Fitting a two-helix minibinder to a phage integrase SAM-like domain

An oily protein surface poses a problem of shape. Covering its leucines and aromatic rings can pay well, but only if the incoming side chains fit, and any polar group buried along the way needs a partner to replace the water it loses. Our target, a phage integrase SAM-like domain-containing protein from Bacteroidales, presents such a surface, mostly helical and mixed with polar side chains and loops.

The target sequence: MNYSKDGITVAAMLDTRRTKPNEKYPVKIRVTYRRDRRYYPTGKDLTPEEWEMLGTTKARALVAVRKDIESSYQIVRAAVEDLAGNGGFSLDALNDRLKGAASNTVNAMFRAKIAELEKAGRVGSMLVYDNVLKGLERFAGERIQFDAVTVSWLKRYADFLTKEGKVQTTIFLWFLQVF

The starting binder: MTEEQKELLIDALAKFFQIIMRYRAERRRGRKKGDDYVDEEEEEELLKMIEDLFRQFEEIEKAQ

Here is the predicted structure of the unmutated complex.
């Protein structure tokens, strides 16, 4: 169970980094992108011996475990392939996809903040956040992942905002050079 | 990312947007006077605010 494309790797692995109470270790799906990695649980624990024989075993219990681990692997791999194919891959985007979390986006949290401010009668602040959200959605769409917001992303967003206003900015030239 | 860190990110994005919009407004005022002038004191203040904001974002990234 191993995949590699476009600088992204997906592998099932036995996580031997933890203390073992009964000689078993958790099986995890590891995803690596650039210099970062994430681990996704499979819910299965195996001894090192069981792990080594997993691919060839005919023992009914281990065959069932292999099928469950492969199912977990395929779920993670499919999400990776889909995100990479759409040109928007990041490890936080993968987390959100696997959790089914349209509700776990920058956009959703902005809308929650706007509603909170409106309920509190803070109309001035509410309008500020609403304008910010509209600008974010013009730049990056309606499903902005939290892990997409990096220093590089902010530079692009700032450039977008200034070009939208049709203004050359001395601050932006400095900003782009420093970062 | 914790819920607290997400709240910090939302507020930081709103502040970032306000800094950029303030800069755009100052540039627009300078253009009415016939040049691309931004008050040096205002520019320095904006640069400092941007620098502080990037420190906050770097802290959020490191907490991942």
């Amino acid at each position: 169970m191993n995949y590699s494309k476009d600088g992204i790797t997906v592998a099932a692995m036995l996580d031997t980094r933890r203390t073992k109470p009964n000689e078993k270790y958790p099986v995890k799906i590891r995803v690596t992108y650039r210099r970062d990695r994430r681990y996704y649980p499979t819910g299965k624990d195996l001894t090192p011996e069981e792990w080594e024989m997993l691919g060839t075993t005919k023992a009914r219990a281990l065959v069932a475990v292999r099928k469950d681990i492969e199912s977990s692997y395929q779920i993670v791999r499919a999400a990776v392939e889909d995100l990479a194919g759409n040109g928007g891959f990041s490890l936080d985007a993968l987390n959100d996809r696997l959790k089914g979390a349209a509700s776990n986006t920058v956009n959703a949290m902005f809308r929650a903040k706007i509603a909170e401010l409106e309920k509190a009668g803070r109309v001035g602040s509410m309008l500020v956040y609403d304008n910010v959200l509209k600008g974010l959605e013009r730049f990056a769409g309606e499903r902005i992942q939290f892990d997409a917001v990096t220093v590089s992303w902010l530079k692009r967003y700032a450039d977008f905002l200034t070009k939208e206003g049709k203004v050359q900015t001395t601050i932006f030239l400095w900003f782009l050079q420093v970062f | 990312m914790t819920e607290e860190q997400k709240e910090l990110l939302i507020d930081a994005l709103a502040k970032f947007f306000q800094i950029i919009m303030r800069y755009r407004a100052e540039r627009r005022r300078g253009r009415k006077k016939g040049d691309d002038y931004v008050d040096e004191e205002e520019e320095e203040e904006l640069l400092k605010m941007i620098e502080d904001l990037f420190r906050q974002f770097e802290e959020i990234e490191k907490a991942q």

Every structure and effect described here is computed by prediction, and none is measured. Each round mutates the parent sequence, meaning the best design so far, and is compared with it. The binder has 64 residues in two helices; all residues mentioned with numbers above 100 belong to the target.

Q: Would you expect F17->Y to help this binder engage the target?

A: Yes, it is predicted to help, and it joins the parent sequence. Either ring, on the first helix, rests against the target's N131, V132 and L161. Nearby, binder I20, Y23 and R24 gain packing, while Y23 loses backbone hydrogen bonds and F16 leaves target F175. A hydroxyl may suit this partly polar spot, but it makes no hydrogen bond to the target that would explain the gain.

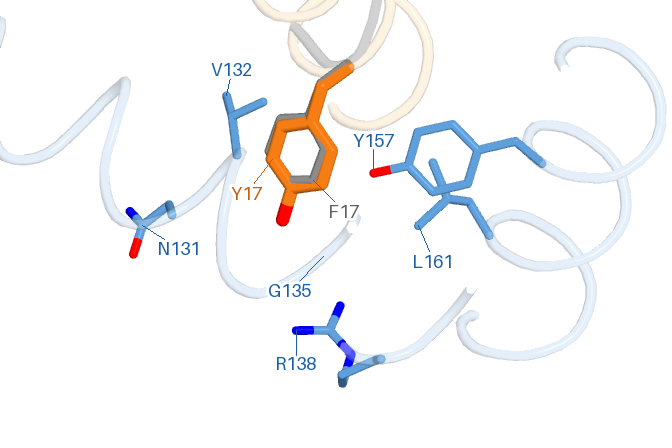
F17->Y near target N131, V132 and L161, with the old side chain gray, the new one orange and target residues blue. Each close-up shows one of several predicted models, with close polar atoms joined by dashes; the text counts only contacts that most of the models share.

Q: Does L13->F reduce the binder's affinity for the target?

A: Yes, predicted affinity falls sharply, and the parent stays. L13, on the first helix, lies against target F110, whereas the variant cannot be placed reliably. Both side chains are hydrophobic, so the likely trouble is a ring too bulky for the space.

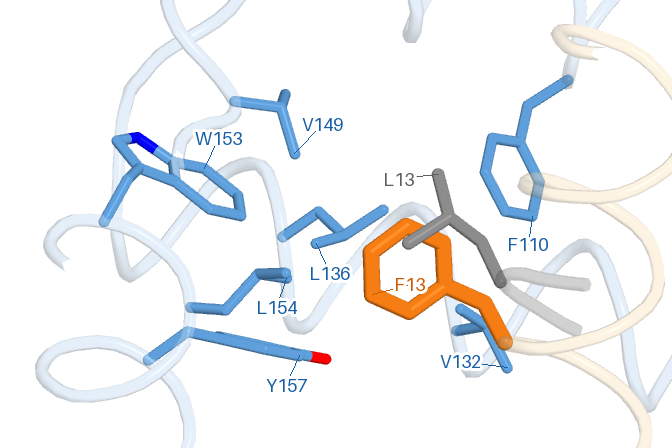
L13->F among target F110, V132, L136 and V149.

Q: Weaker or stronger: the binder with E7->D + F16->Y + I20->Q + E58->D?

A: Much weaker in the model, so it is discarded. In the parent, E7 forms a salt bridge with target K113, F16 covers L154, Y157 and A158, I20 meets A158 and L161, and E58 grazes V151 and F179. No dependable complex emerges for the variant. Putting an amide on I20's nonpolar patch is one plausible cause among the four changes.

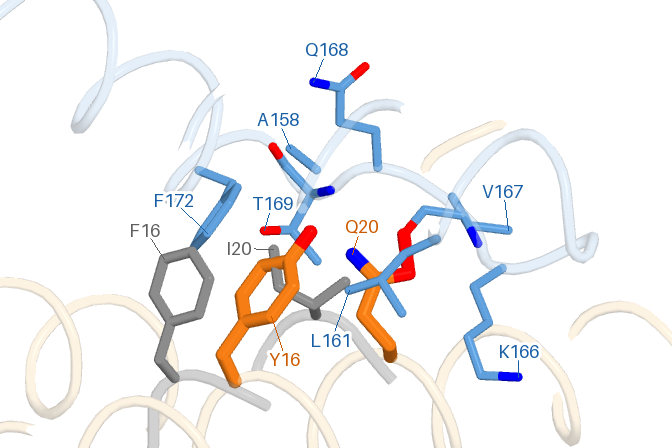
F16->Y and I20->Q with target A158, L161, V167 and F172.

Q: What is the impact of Y23->V + R31->L on binding strength?

A: Predicted strength is about the same, and neither mutation is kept. Late in the first helix, valine still reaches target F172 as tyrosine did. Leucine gives up R31's hydrogen bond to the K166 backbone and only brushes V167. Neither the ring nor that bond appears essential here.

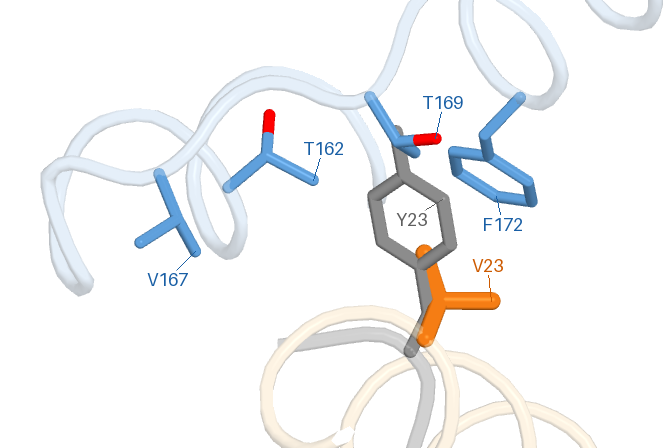
Y23->V beside target T162, V167, T169 and F172.

Q: Does the F16->Y + Y23->L + L47->K + F54->L variant lose affinity for the target?

A: No, computed affinity is roughly preserved, and the parent remains. Y16 keeps the old packing, adds target F175 and hydrogen-bonds to the L154 backbone. Position 23 shifts from F172 to I171. On the second helix, K47 trades F172 and F175 for W174, while L54 holds L154, F175 and F179 but releases K155 and L176. Gains may offset losses, and tyrosine at 16 is evidently tolerable in some settings.

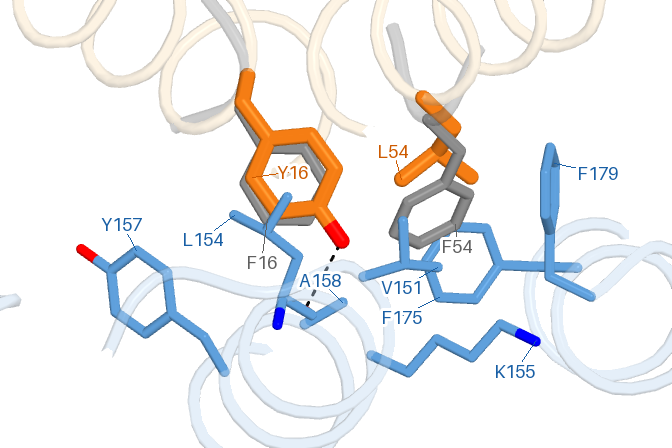
F54->L and F16->Y with target L154, Y157, A158, F175 and F179.

Q: Verdict on E51->Y + E58->W?

A: Neutral by prediction, so both are left behind. On the second helix, W58 settles against target V151 and F179, which glutamate hardly reached. But Y51 loses E51's contact with F175 and F179 and only skims V178, and binder I20 slips off A158. The larger rings seem to relocate contact without improving it.

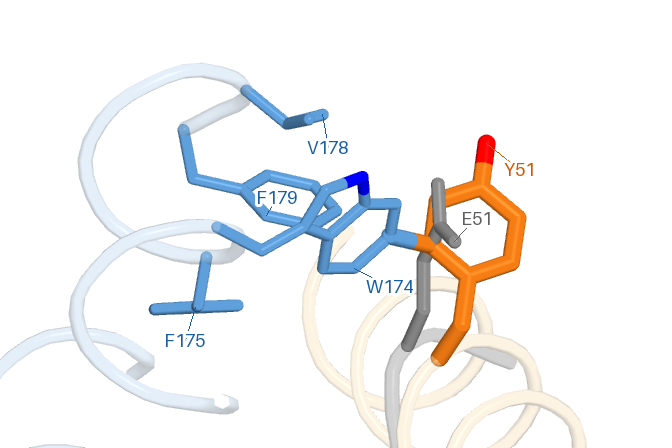
E51->Y near target W174, F175, V178 and F179.

Q: Should D11->E + Y17->F help the binder engage the target?

A: No, modelled engagement seems unaffected, and the parent keeps D11 and Y17. The longer glutamate loses D11's hydrogen bond to target Y129, and the salt bridge from binder E7 to K113 also disappears. F17 touches the same residues as tyrosine. Since this undoes a helpful mutation, the contacts do not explain the even result.

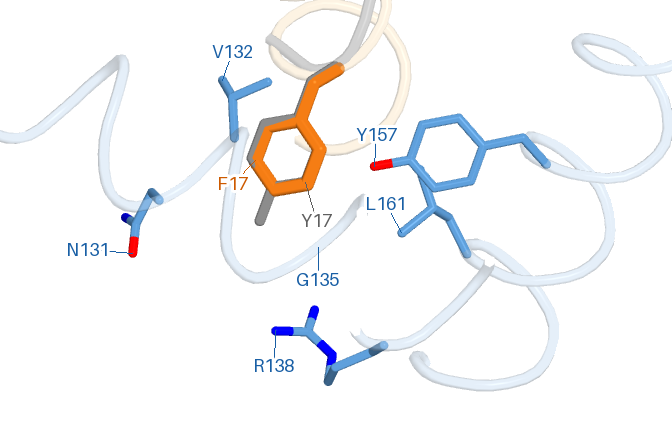
Y17->F alongside target N131, V132, Y157 and L161.

Q: Does L47->F + E61->K reduce affinity?

A: No, it raises predicted affinity, and both mutations enter the parent. F47 keeps leucine's partners, target F172 and F175, now ring against ring. Near the end of the second helix, E61 merely leaned on T150, whereas K61 hydrogen-bonds to the backbone of F146 and V149. Lysine can donate to backbone carbonyls, which a charged glutamate cannot. Either change could account for the gain.

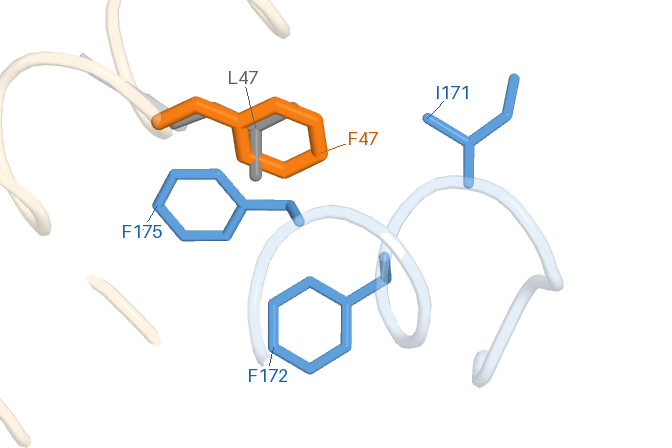
L47->F facing target I171, F172 and F175.

Q: Weaker or stronger: the binder with F47->Y?

A: Weaker, the prediction says, so F47 stays. Tyrosine holds target F175 but loses F172. Binder Y17 and E51 also lose packing, and Y23 drops a hydrogen bond to T169. A hydroxyl fixed on a rigid ring may be awkward in this aromatic cluster, whereas the flexible lysine tried earlier found another contact.

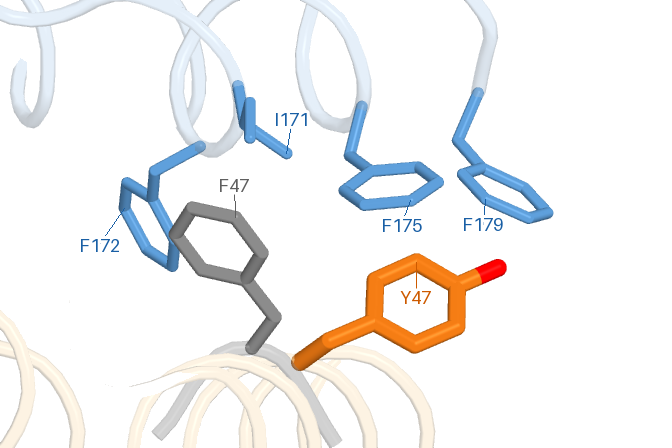
F47->Y with target I171, F172, F175 and F179.

Q: How does Y17->F alone affect binding strength?

A: Computed strength decreases, and Y17 is retained. The ring still meets target N131, V132 and L161, but binder Y23 loses its bond to T169 and F57 leaves V149, while F54 gains L176. Both single swaps at 17 favor tyrosine, although the swap paired with D11->E was neutral. The hydroxyl may act indirectly, through how the helix sits.

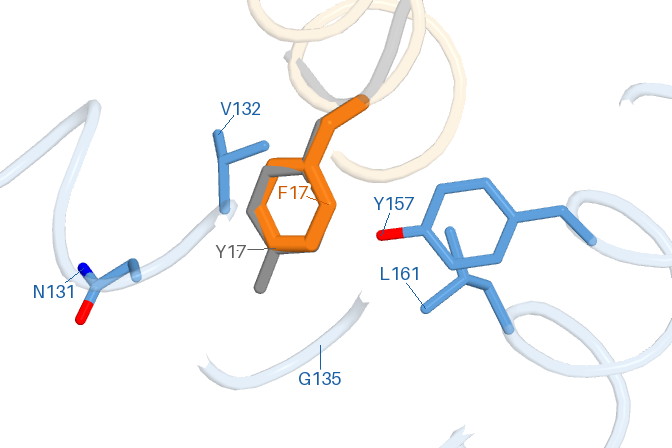
Y17->F next to target N131, V132, G135 and L161.

Q: Does the L13->R + F16->Q variant lose affinity?

A: Yes, the predicted loss is large, and the parent is unchanged. L13 had covered target F110, and F16 had covered L154, Y157 and A158; the variant finds no convincing placement. Burying a charge and an amide on this oily surface is probably costly, though their shares cannot be separated.

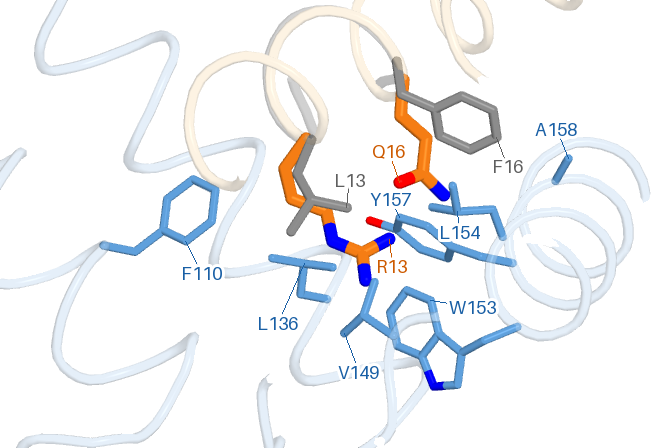
L13->R and F16->Q, laid onto the earlier design's pose, with target F110, L136, L154 and Y157.

Q: Verdict on L9->Q + L13->I?

A: Beneficial in the model, and both carry forward. Q9, early in the first helix, keeps leucine's contact with target F146. I13 retains F110 and also reaches L136 and V149, while binder F54 regains L176. Isoleucine is leucine's size but branches nearer the backbone, which may fit this pocket better. Q9 could contribute too.

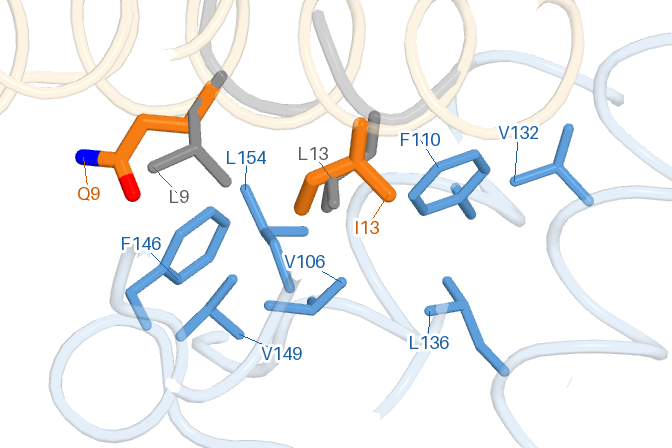
L13->I and L9->Q among target F110, L136, F146 and V149.

Q: Would you expect M21->A + R27->M + F54->L + K61->P to help engagement?

A: No, it is predicted to hinder it, and the set is dropped. A21 no longer reaches target L161, and L54 loses K155 and L176. Proline, which also disrupts helices, removes K61's backbone bonds, although binder K62 picks up one to V149. M27 keeps V167 and adds T169, but binder R24 loses its bond to the L161 backbone. Since L54 appeared in a neutral variant, the combined losses are a likelier cause than that mutation alone.

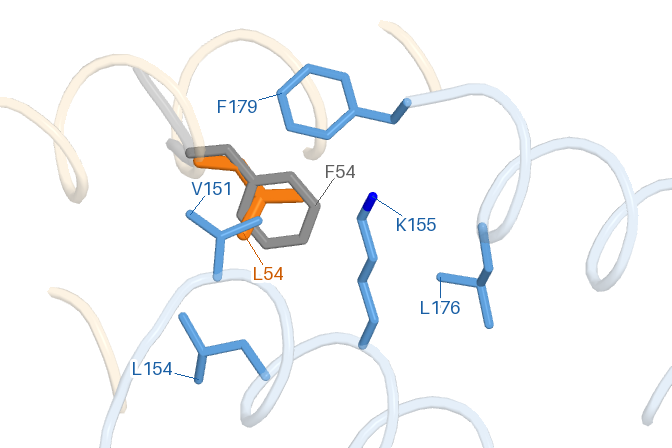
F54->L against target V151, L154, K155, L176 and F179.

Q: Does F16->W + F57->I reduce affinity?

A: Yes, modelled affinity drops steeply, so the parent stands. W16 keeps target L154 and A158, swaps Y157 for L176 and bonds to the L154 backbone. On the second helix, I57 holds L154 but loses F57's contacts with V149 and T150. Binder F47 also leaves F172. Enlarging one side chain and shrinking the other around L154 may unsettle both helices.

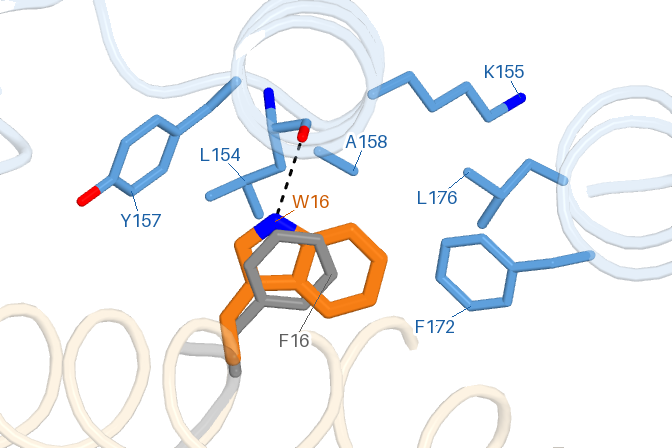
F16->W near target L154, Y157, A158 and L176.

Q: Weaker or stronger: the binder with E40->V?

A: Neither, as far as the prediction shows, and E40 stays. This second-helix position has no lasting contact with the target as either residue, so little change makes sense. Binder Y17 picks up target Y157, without evident benefit.

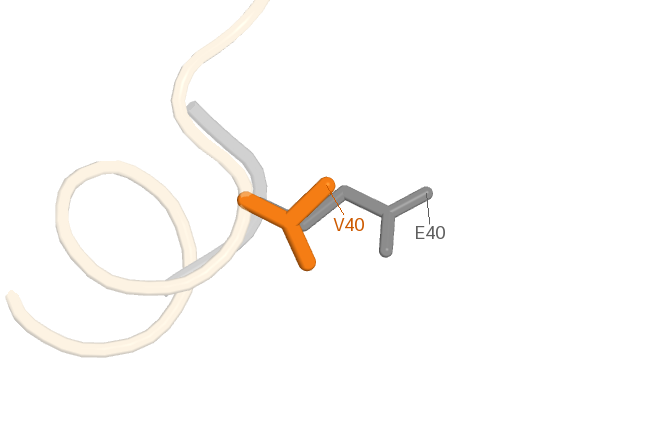
E40->V, with no target residue close enough to draw.

Q: What does I13->V + I20->K do to binding strength?

A: Predicted strength decreases greatly, and both isoleucines remain. I13 had contacted target F110, L136 and V149, and I20 had contacted A158, L161 and F172. The variant has no trustworthy bound arrangement. Valine may underfill one pocket while lysine brings charge into the other. Both variants with a polar residue at 20 fare badly, though each carries other mutations.

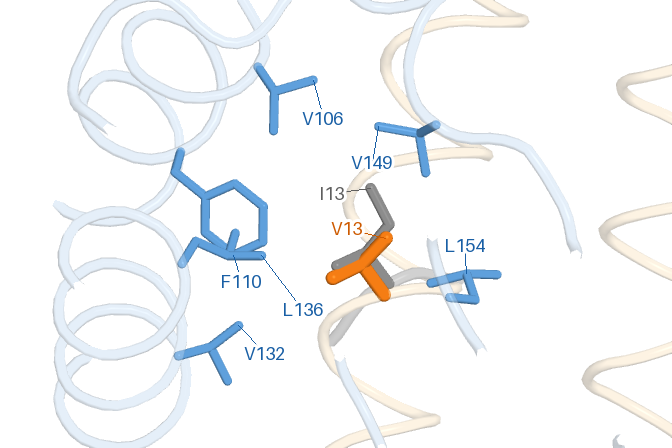
I13->V among target F110, V132, L136 and V149.

Q: Does the E7->Q + A14->V + F16->L + L46->I variant lose affinity?

A: No, it gains predicted affinity and becomes the parent. V14 extends alanine's contact with target Y129 to F110 and V132, plausibly filling spare room. L16 keeps L154 and Y157 but releases A158. Q7, which only grazes M109, gives up the K113 salt bridge but also removes a like charge near E116. Position 46 stays off the interface. Binder I10 gains V106 and F57 gains V151, while D11 loses its bond to Y129, I13 leaves V149 and Y17 leaves N131. No single mutation can claim the improvement.

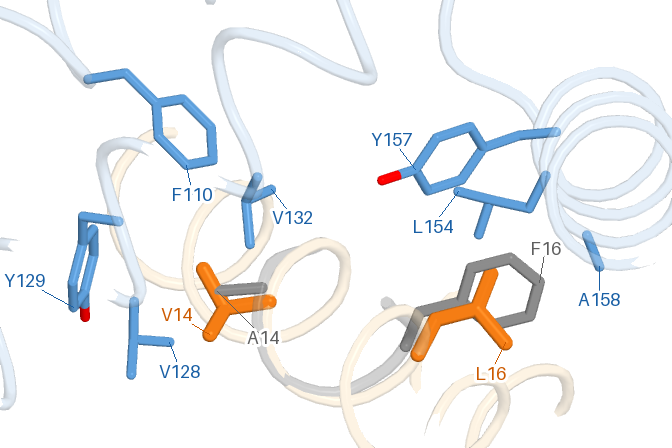
A14->V and F16->L with target F110, Y129, V132, L154 and Y157.

That variant is the best overall, with a confidently modelled interface and far stronger predicted binding than the start. It carries E7->Q + L9->Q + L13->I + A14->V + F16->L + F17->Y + L46->I + L47->F + E61->K.

The final sequence: MTEEQKQLQIDAIVKLYQIIMRYRAERRRGRKKGDDYVDEEEEEEIFKMIEDLFRQFEEIKKAQ

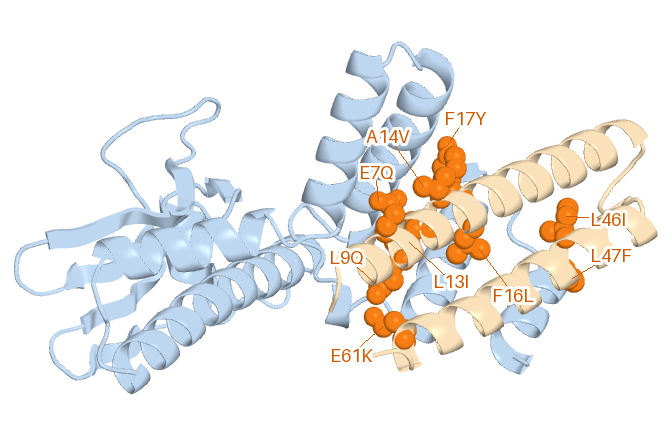
The whole final complex, with the target pale blue, the binder pale orange and side chains that differ from the start as orange spheres.

For this target, the predictions favor a closely fitted hydrophobic core. On the binder's first helix, that means branched aliphatic residues at 10, 13 and 14 around target F110, leucine or phenylalanine at 16 against L154 and Y157, and isoleucine at 20 against A158, L161 and F172. Tyrosine is preferred at 17, beside V132 and L161. On the second helix, the best design sets F47 and I50 against target F172 and F175, with F54 and F57 around V151 and L154. At the edges, binder R24 and K61 donate hydrogen bonds to the target's backbone.

The predictions argue most directly against phenylalanine at 13 and tyrosine at 47. With less certainty, because the mutations came in groups, they also disfavor charges or amides at 13, 16 and 20, tryptophan at 16 paired with a smaller residue at 57, and proline at 61. Extra rings at 51 and 58 bring no predicted gain together, so the side chains to favor are those that match the available space.